The target is a thioredoxin domain of human endoplasmic reticulum resident protein 27: EPTWLTDVPAAMEFIAATEVAVIGFFQDLEIPAVPILHSMVQKFPGVSFGISTDSEVLTHYNITGNTICLFRLVDNEQLNLEDEDIESIDATKLSRFIEINSLHMVTEYNPVTV

The starting binder is an antibody Fv: VH: QVQLQESGPGLVKPSETLSLTCTVSGFSSSSYFIHWVRQAPGKGLEWLGVIYDDDFTIYNTPFTSRLTISVDTSKNQFSLKLSSVTAADTAVYYCARFRSSTEYHWGQGTLVTVSS VL: EIVLTQSPDFQSVTPKEKVTITCRASQSVSSKLHWYQQKPDQSPKLLIKHANTLESGIPSRFSGSGSGTDFTLTINSLEAEDAATYYCQQNTIYPWTFGQGTKLEIK

Folding the sequences together gives this model.
Amino acid sequence: EPTWLTDVPAAMEFIAATEVAVIGFFQDLEIPAVPILHSMVQKFPGVSFGISTDSEVLTHYNITGNTICLFRLVDNEQLNLEDEDIESIDATKLSRFIEINSLHMVTEYNPVTV
Amino acid sequence: QVQLQESGPGLVKPSETLSLTCTVSGFSSSSYFIHWVRQAPGKGLEWLGVIYDDDFTIYNTPFTSRLTISVDTSKNQFSLKLSSVTAADTAVYYCARFRSSTEYHWGQGTLVTVSS
Amino acid sequence: EIVLTQSPDFQSVTPKEKVTITCRASQSVSSKLHWYQQKPDQSPKLLIKHANTLESGIPSRFSGSGSGTDFTLTINSLEAEDAATYYCQQNTIYPWTFGQGTKLEIK
């Protein structure tokens, strides 16, 4: 399921090894966001999912609460799900966050249909 | 006040399935993280697994082939089934609820003896 | 899996003495280490959460310290009622794990 990221080197290596990584940075595991993150793993097989509750990892990424972050290798972007959205998170919100922000840059010419 | 109560048969024959129920009461209808922990007589505490809902259940590694934890949210009842039991599975079985990392509620425990 | 190793396994103690129990984790658990007390035929009772935070209703003679991999539970002037088995527990990752326990008895 999601990969446990228990130190900063492990987290950095995980992010660098994949085109899209989605990581839950949580203070505790006993929150609804954890099961919801787990449910995304099979829905997005091209995305690497991680979890960390380690204080040094969270500090390294400037996390003070509960946050889900998406990391894209192609543009080195980090996108955070808003704090208010974490408290009211559900599978639909998280799925949409991943879909919208993992849309890769088209490497070949493809016209937008909308 | 949240209360948890384990129930089930106290005696199970070897090779059969141990089946327990944890009933949660005294509160709201919100979903809960329910953990199962057991303790063989004179031994330490052993974490068995956790359930949040039908789609989120984590089992401790030694039990992944024999253990099933489930929930009936309409009854606030959580079930544990452990198949192919032996004398080594004789223990007091606890269910426990945690609300965030700050509140821990344990059931009173129920002894299950595996004996011919 | 994070293994928690307690020391000592057993200690026979005199009332009013200071008692120290240690818990060592096989990898960092930050401050997500908790201490439980269990008396015979009772459910575990939380004493200390997050390494050093005393649970409501627990006597102040109990204290906890440490972070990362090395943790200590201290009973500062043992009472007879403190005879019990003590467990550390981590909740940084699943599976959750407990130490093997430390049994305290009164001389």
């Amino acid at each position: 399921e999601p990969t446990w990221l228990t130190d900063v080197p492990a987290a950095m290596e995980f992010i660098a090894a994949t085109e899209v990584a989605v990581i839950g940075f949580f203070q505790d595991l006993e929150i609804p966001a954890v099961p919801i993150l787990h449910s995304m793993v099979q829905k997005f097989p091209g995305v690497s999912f991680g979890i960390s509750t380690d204080s040094e990892v969270l500090t390294h990424y400037n996390i003070t609460g509960n946050t889900i972050c998406l990391f894209r290798l192609v543009d080195n972007e980090q996108l955070n799900l808003e704090d208010e959205d974490i408290e009211s998170i559900d599978a639909t919100k998280l799925s949409r966050f991943i879909e919208i922000n993992s849309l890769h840059m088209v490497t070949e010419y493809n016209p937008v249909t909308v | 006040q949240v209360q948890l109560q384990e129930s089930g048969p106290g005696l199970v024959k070897p090779s059969e399935t141990l089946s327990l129920t944890c009933t949660v009461s005294g509160f709201s209808s919100s979903s809960y993280f329910i953990h199962w922990v057991r303790q063989a007589p004179g031994k330490g505490l052993e974490w068995l697994g956790v359930i949040y809902d039908d789609d989120f259940t984590i089992y401790n590694t030694p039990f992944t082939s024999r253990l099933t934890i489930s929930v009936d949210t309409s009854k606030n009842q959580f079930s544990l089934k452990l198949s192919s039991v032996t004398a080594a599975d004789t223990a007091v079985y606890y269910c426990a609820r945690f609300r965030s990392s700050t509140e821990y509620h344990w059931g009173q425990g129920t002894l299950v003896t595996v004996s011919s | 899996e994070i293994v928690l190793t307690q020391s000592p396994d057993f200690q026979s103690v005199t009332p009013k003495e200071k008692v120290t129990i240690t818990c060592r984790a096989s990898q960092s658990v930050s401050s997500k280490l908790h201490w439980y007390q269990q008396k015979p035929d009772q459910s575990p009772k939380l004493l200390i959460k997050h390494a050093n935070t005393l649970e409501s209703g627990i006597p102040s003679r109990f204290s906890g310290s440490g972070s990362g991999t090395d943790f200590t539970l201290t009973i500062n002037s043992l009472e007879a009622e403190d005879a019990a088995t003590y467990y550390c527990q981590q909740n940084t990752i699943y599976p959750w794990t407990f130490g093997q326990g430390t049994k305290l008895e009164i001389k």

The site takes in the target's Gln27 to Ile31 loop, a helical stretch bearing Pro32, Val34, Pro35 and His38, the segment from Thr53 to Ser55, and the region around Trp4. Numbering runs sequentially along each chain, and I mark antibody residues as heavy-chain or light-chain, so unmarked ones are the target's. All structures and outcomes here are a computational view of the interface, not lab results.

Trial 1 puts tyrosine in place of light-chain Trp96, a CDR-L3 residue resting against the target's Glu30. Under this mutation, predicted affinity goes up. The tyrosine hydrogen-bonds to Glu30, and a hydroxyl donor probably suits that carboxylate better than contact with a bulky indole. This variant becomes the parent, the best design so far, on which the next mutation is made.

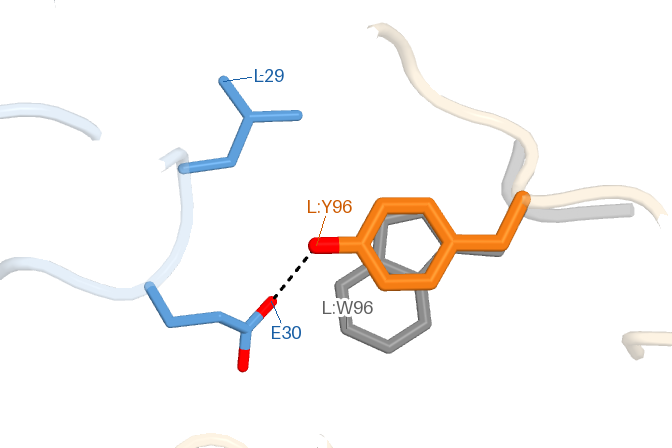
Light-chain Trp96 (gray) and its tyrosine replacement (orange) are shown with target Leu29 and Glu30 (blue). The close-ups each come from a single predicted structure, whose polar contacts are dashed; the text goes by what most predictions agree on, which may be fewer bonds.

Trial 2 tries asparagine in place of light-chain Ser30 in CDR-L1, which hydrogen-bonds to Asp54 and the Ser55 backbone. Modelled binding drops, so the parent stays. Asparagine touches both residues and bonds to Ser55, but no longer to Asp54. Light-chain Lys32 also loses its packing against Thr53, and light-chain Tyr94 its Trp4 contact and Glu30 bond, suggesting that the larger side chain shifts how the light chain sits.

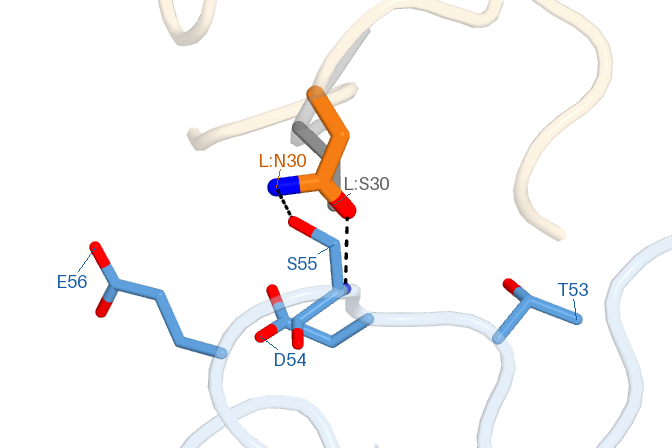
Asparagine replaces light-chain Ser30 beside target Thr53, Asp54, Ser55 and Glu56.

Trial 3 has phenylalanine in place of light-chain Ile93, which lies against Trp4 from CDR-L3. The variant is predicted to be about as able to bind as the parent and is not kept. The ring retains Trp4 and reaches Thr6, but extra hydrophobic surface here apparently adds little.

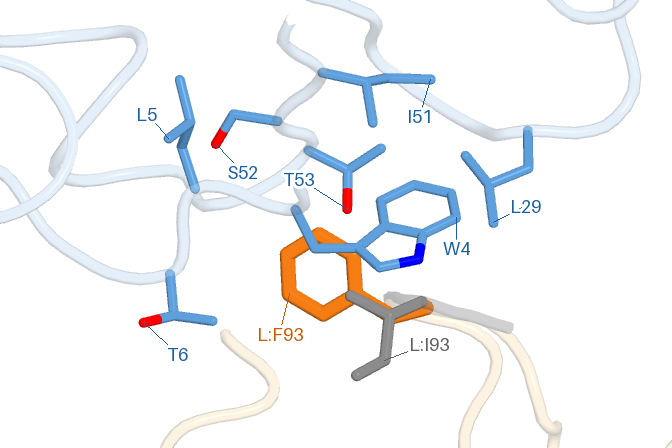
Phenylalanine replaces light-chain Ile93 among target residues including Trp4, Thr6 and Leu29.

Trial 4 uses valine in place of heavy-chain Phe56, whose ring extends from CDR-H2 across Val34, Pro35 and His38. Computed binding is severely impaired, and the mutation is dropped. Valine reaches only Pro35, the neighboring heavy-chain aromatics rearrange their contacts, and light-chain Tyr94 loses its Glu30 bond. Being hydrophobic seems insufficient without the size to span this helical surface.

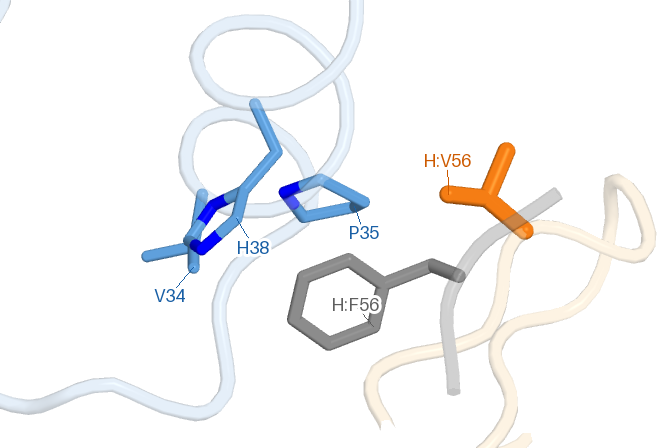
Valine replaces heavy-chain Phe56 next to target Val34, Pro35 and His38.

Trial 5 puts lysine in place of heavy-chain Phe33, the CDR-H1 residue nestled against Glu30, Ile31 and Pro35. Swapped into the parent, it greatly impairs predicted binding and is discarded. No reliable bound arrangement emerges, so there are no new contacts to read. Even with Glu30 nearby, a flexible cation presumably cannot stand in for a flat ring against isoleucine and proline.

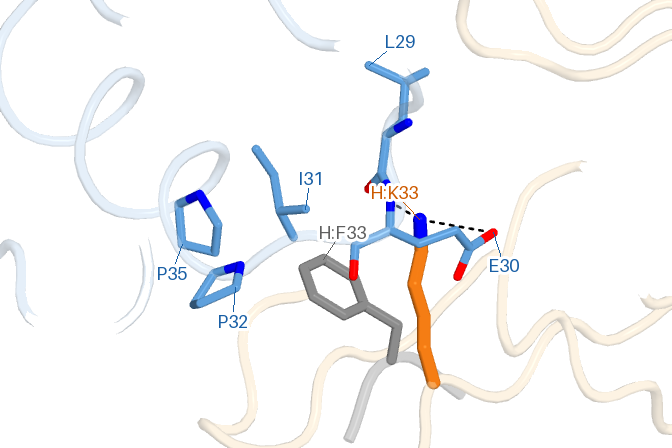
Lysine replaces heavy-chain Phe33, drawn with target Leu29 through Pro32 and Pro35.

Trial 6 tries leucine in place of heavy-chain Ile34, a CDR-H1 residue with no consistent target contact. Expected affinity holds roughly steady, and the parent is retained. Leucine does not engage the target either, which likely explains the result, although light-chain Ser30 picks up some packing against Asp54.

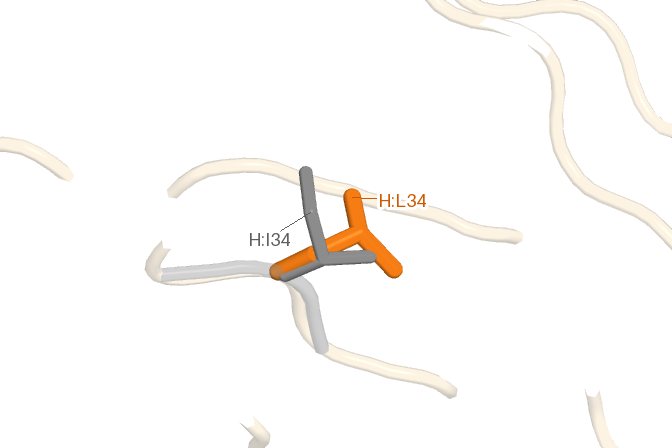
Leucine replaces heavy-chain Ile34, with no target residue near enough to draw.

Trial 7 has histidine in place of light-chain Ser30, the hydrogen-bond partner of Asp54 and the Ser55 backbone. Given this mutation, predicted binding drops, so serine stays. Histidine keeps those bonds, and heavy-chain Arg99 gains one to the Glu30 backbone. As with asparagine, however, light-chain Lys32 stops packing against Thr53 and light-chain Tyr94 loses its Glu30 bond. The shared problem looks like bulk that disturbs other contacts.

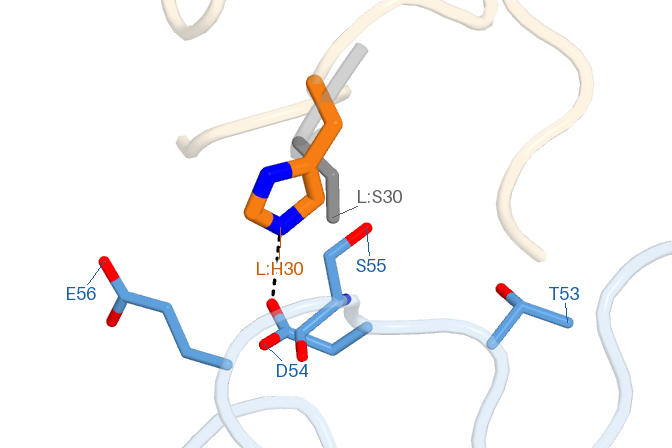
Histidine replaces light-chain Ser30 alongside target Thr53 through Glu56.

Trial 8 uses serine in place of light-chain Thr92 in CDR-L3, whose backbone hydrogen-bonds to Thr53. The variant is predicted to be slightly better able to bind and becomes the parent. Serine keeps the backbone bond and adds a side-chain bond to Thr53, while light-chain Ser30 settles against Asp54. Shedding the methyl group may let this polar patch fit a little more closely.

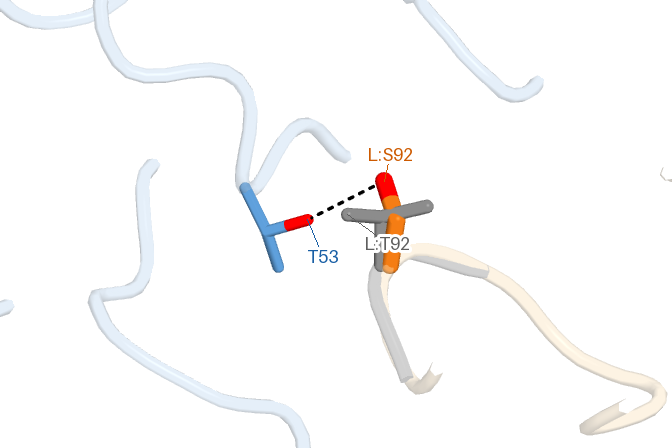
Serine replaces light-chain Thr92 beside target Thr53.

Trial 9 puts serine in place of heavy-chain Arg99, a CDR-H3 residue with no lasting hold on the target. Modelled binding is essentially preserved, and the mutation is not carried forward. Serine only grazes Glu30, and heavy-chain Ser100 now meets Asp28. The arginine's charge seems to contribute little, despite the acidic loop nearby.

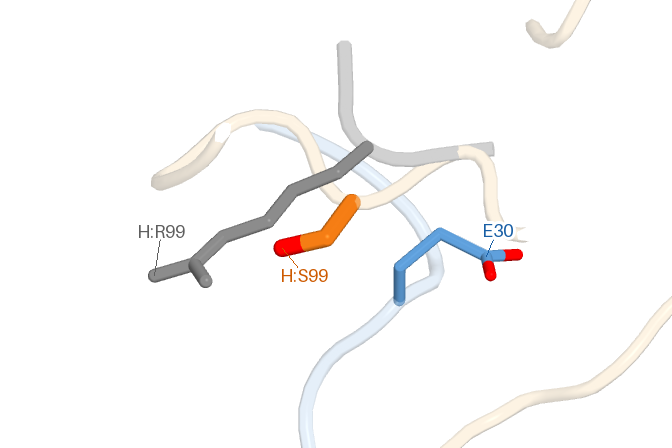
Serine replaces heavy-chain Arg99 near target Glu30.

Trial 10 tries asparagine in place of heavy-chain Phe33, the ring contacting Glu30, Ile31 and Pro35. In the parent, this change sharply impairs computed binding and is rejected. The antibody adopts a different pose, with the asparagine just brushing Pro9. Together with the lysine result, this suggests that the ring anchors the binder on this site.

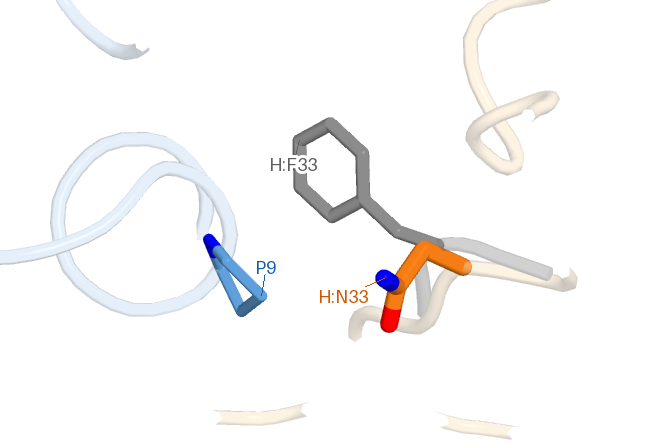
Asparagine replaces heavy-chain Phe33 near target Pro9, with the parent overlaid on the new pose.

Trial 11 has aspartate in place of heavy-chain Phe56, which covers Val34, Pro35 and His38. Predicted affinity goes down, and phenylalanine stays. Like valine, aspartate touches only Pro35, and this time heavy-chain His35 loses its hydrogen bond to Glu30. Reduced coverage of the helix probably hurts both variants, though the contacts don't explain why aspartate costs less.

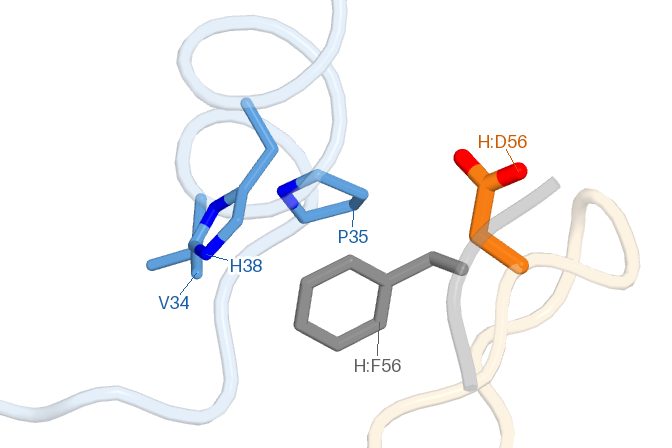
Aspartate replaces heavy-chain Phe56 opposite target Val34, Pro35 and His38.

Trial 12 uses glutamine in place of light-chain Ile93, which leans on Trp4. Modelled binding rises slightly, making this the new parent. Glutamine still lies against Trp4, while light-chain Ser30 loses packing against Ser55 and light-chain Ser92 gives up its side-chain bond to Thr53. These contacts offer no clear reason for the gain.

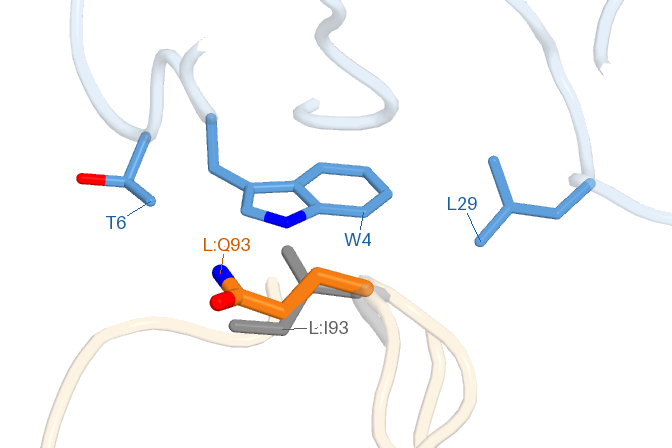
Glutamine replaces light-chain Ile93 near target Trp4, Thr6 and Leu29.

Trial 13 puts isoleucine in place of heavy-chain Tyr52, a CDR-H2 residue lying against Pro32 and Pro35. The variant is expected to be far less able to bind and is set aside. Isoleucine keeps only Pro35. Heavy-chain Phe33 loses Pro35 and heavy-chain His35 its Glu30 bond, and new CDR-H3 bonds to Glu30 apparently cannot compensate. Aromatic faces pair well with proline rings, a fit that a branched side chain probably cannot reproduce.

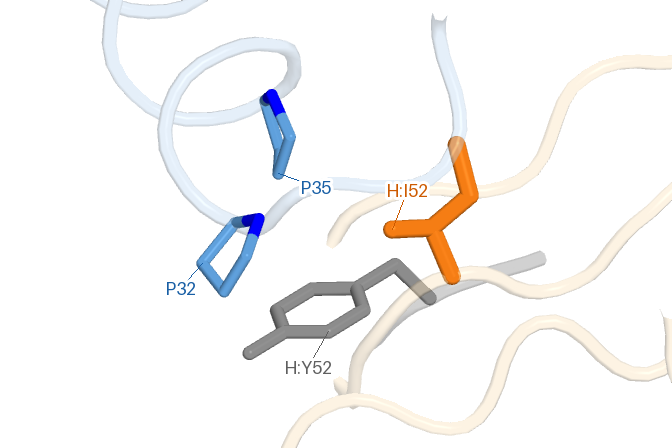
Isoleucine replaces heavy-chain Tyr52 beside target Pro32 and Pro35.

Trial 14 tries tryptophan in place of heavy-chain Phe33, again at the contact with Glu30, Ile31 and Pro35. Predicted binding is largely preserved, and the parent stands. Tryptophan keeps those contacts and bonds to the Glu30 backbone. Gains elsewhere, including a bond from heavy-chain Ser101 to Asp28, may be offset as heavy-chain Phe56 loses Val34 and light-chain Lys32 its Thr53 backbone bond. An aromatic face appears to be what matters here.

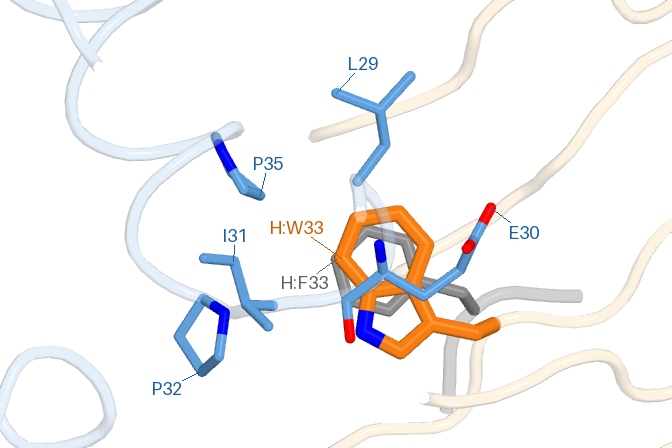
Tryptophan replaces heavy-chain Phe33 among target Leu29, Glu30, Ile31, Pro32 and Pro35.

Trial 15 has arginine in place of light-chain Lys32 in CDR-L1, which hydrogen-bonds to the backbones of Gln27 and Thr53. Swapped into the parent, it does not appreciably alter computed binding and is not kept. Arginine makes the same bonds and engages Gln27 more extensively. Either long, positively charged donor seems able to bridge these two target segments.

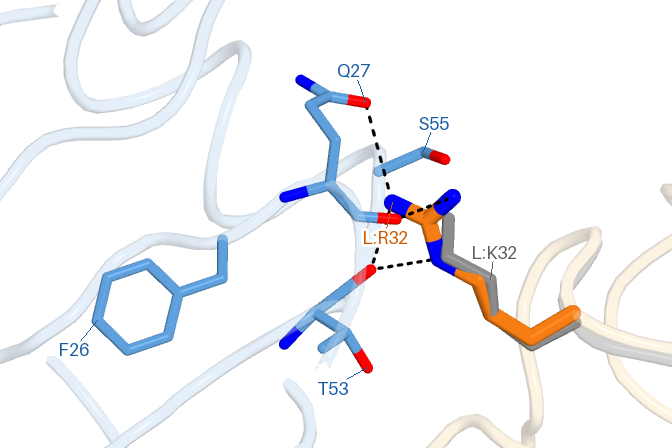
Arginine replaces light-chain Lys32 near target Phe26, Gln27, Thr53 and Ser55.

The best design overall comes from trial 12, carries light-chain Ser92, Gln93 and Tyr96, and is predicted to bind far better than the start through a confidently modelled interface: VH: QVQLQESGPGLVKPSETLSLTCTVSGFSSSSYFIHWVRQAPGKGLEWLGVIYDDDFTIYNTPFTSRLTISVDTSKNQFSLKLSSVTAADTAVYYCARFRSSTEYHWGQGTLVTVSS VL: EIVLTQSPDFQSVTPKEKVTITCRASQSVSSKLHWYQQKPDQSPKLLIKHANTLESGIPSRFSGSGSGTDFTLTINSLEAEDAATYYCQQNSQYPYTFGQGTKLEIK

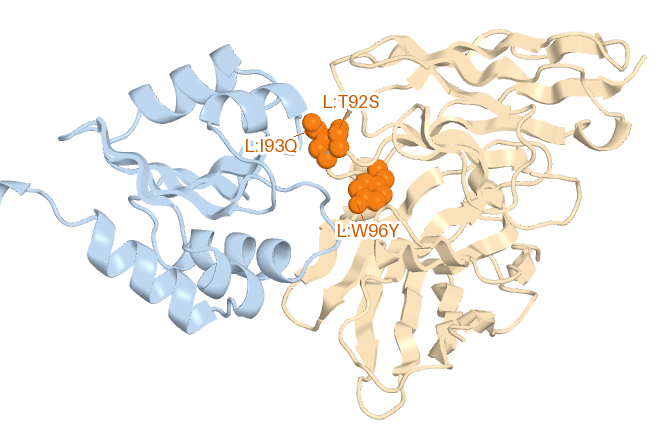
The final complex shows the target in pale blue, the binder in pale orange and the side chains changed from the start as orange spheres.

For this target, the predictions favor aromatic rings at heavy-chain positions 33, 52 and 56, covering the surface around Pro32 and Pro35. They also favor hydrogen-bond donors around Glu30, supplied by heavy-chain His35 and light-chain Tyr94 and Tyr96, although only the last of these positions is tested directly. On the light chain, they prefer serine at 30 and, slightly, at 92, accept lysine or arginine at 32, and give glutamine a small edge at 93 against Trp4. What they disfavor is trading those heavy-chain rings for aliphatic, polar or charged side chains, or enlarging light-chain Ser30, even when the replacement makes new contacts of its own.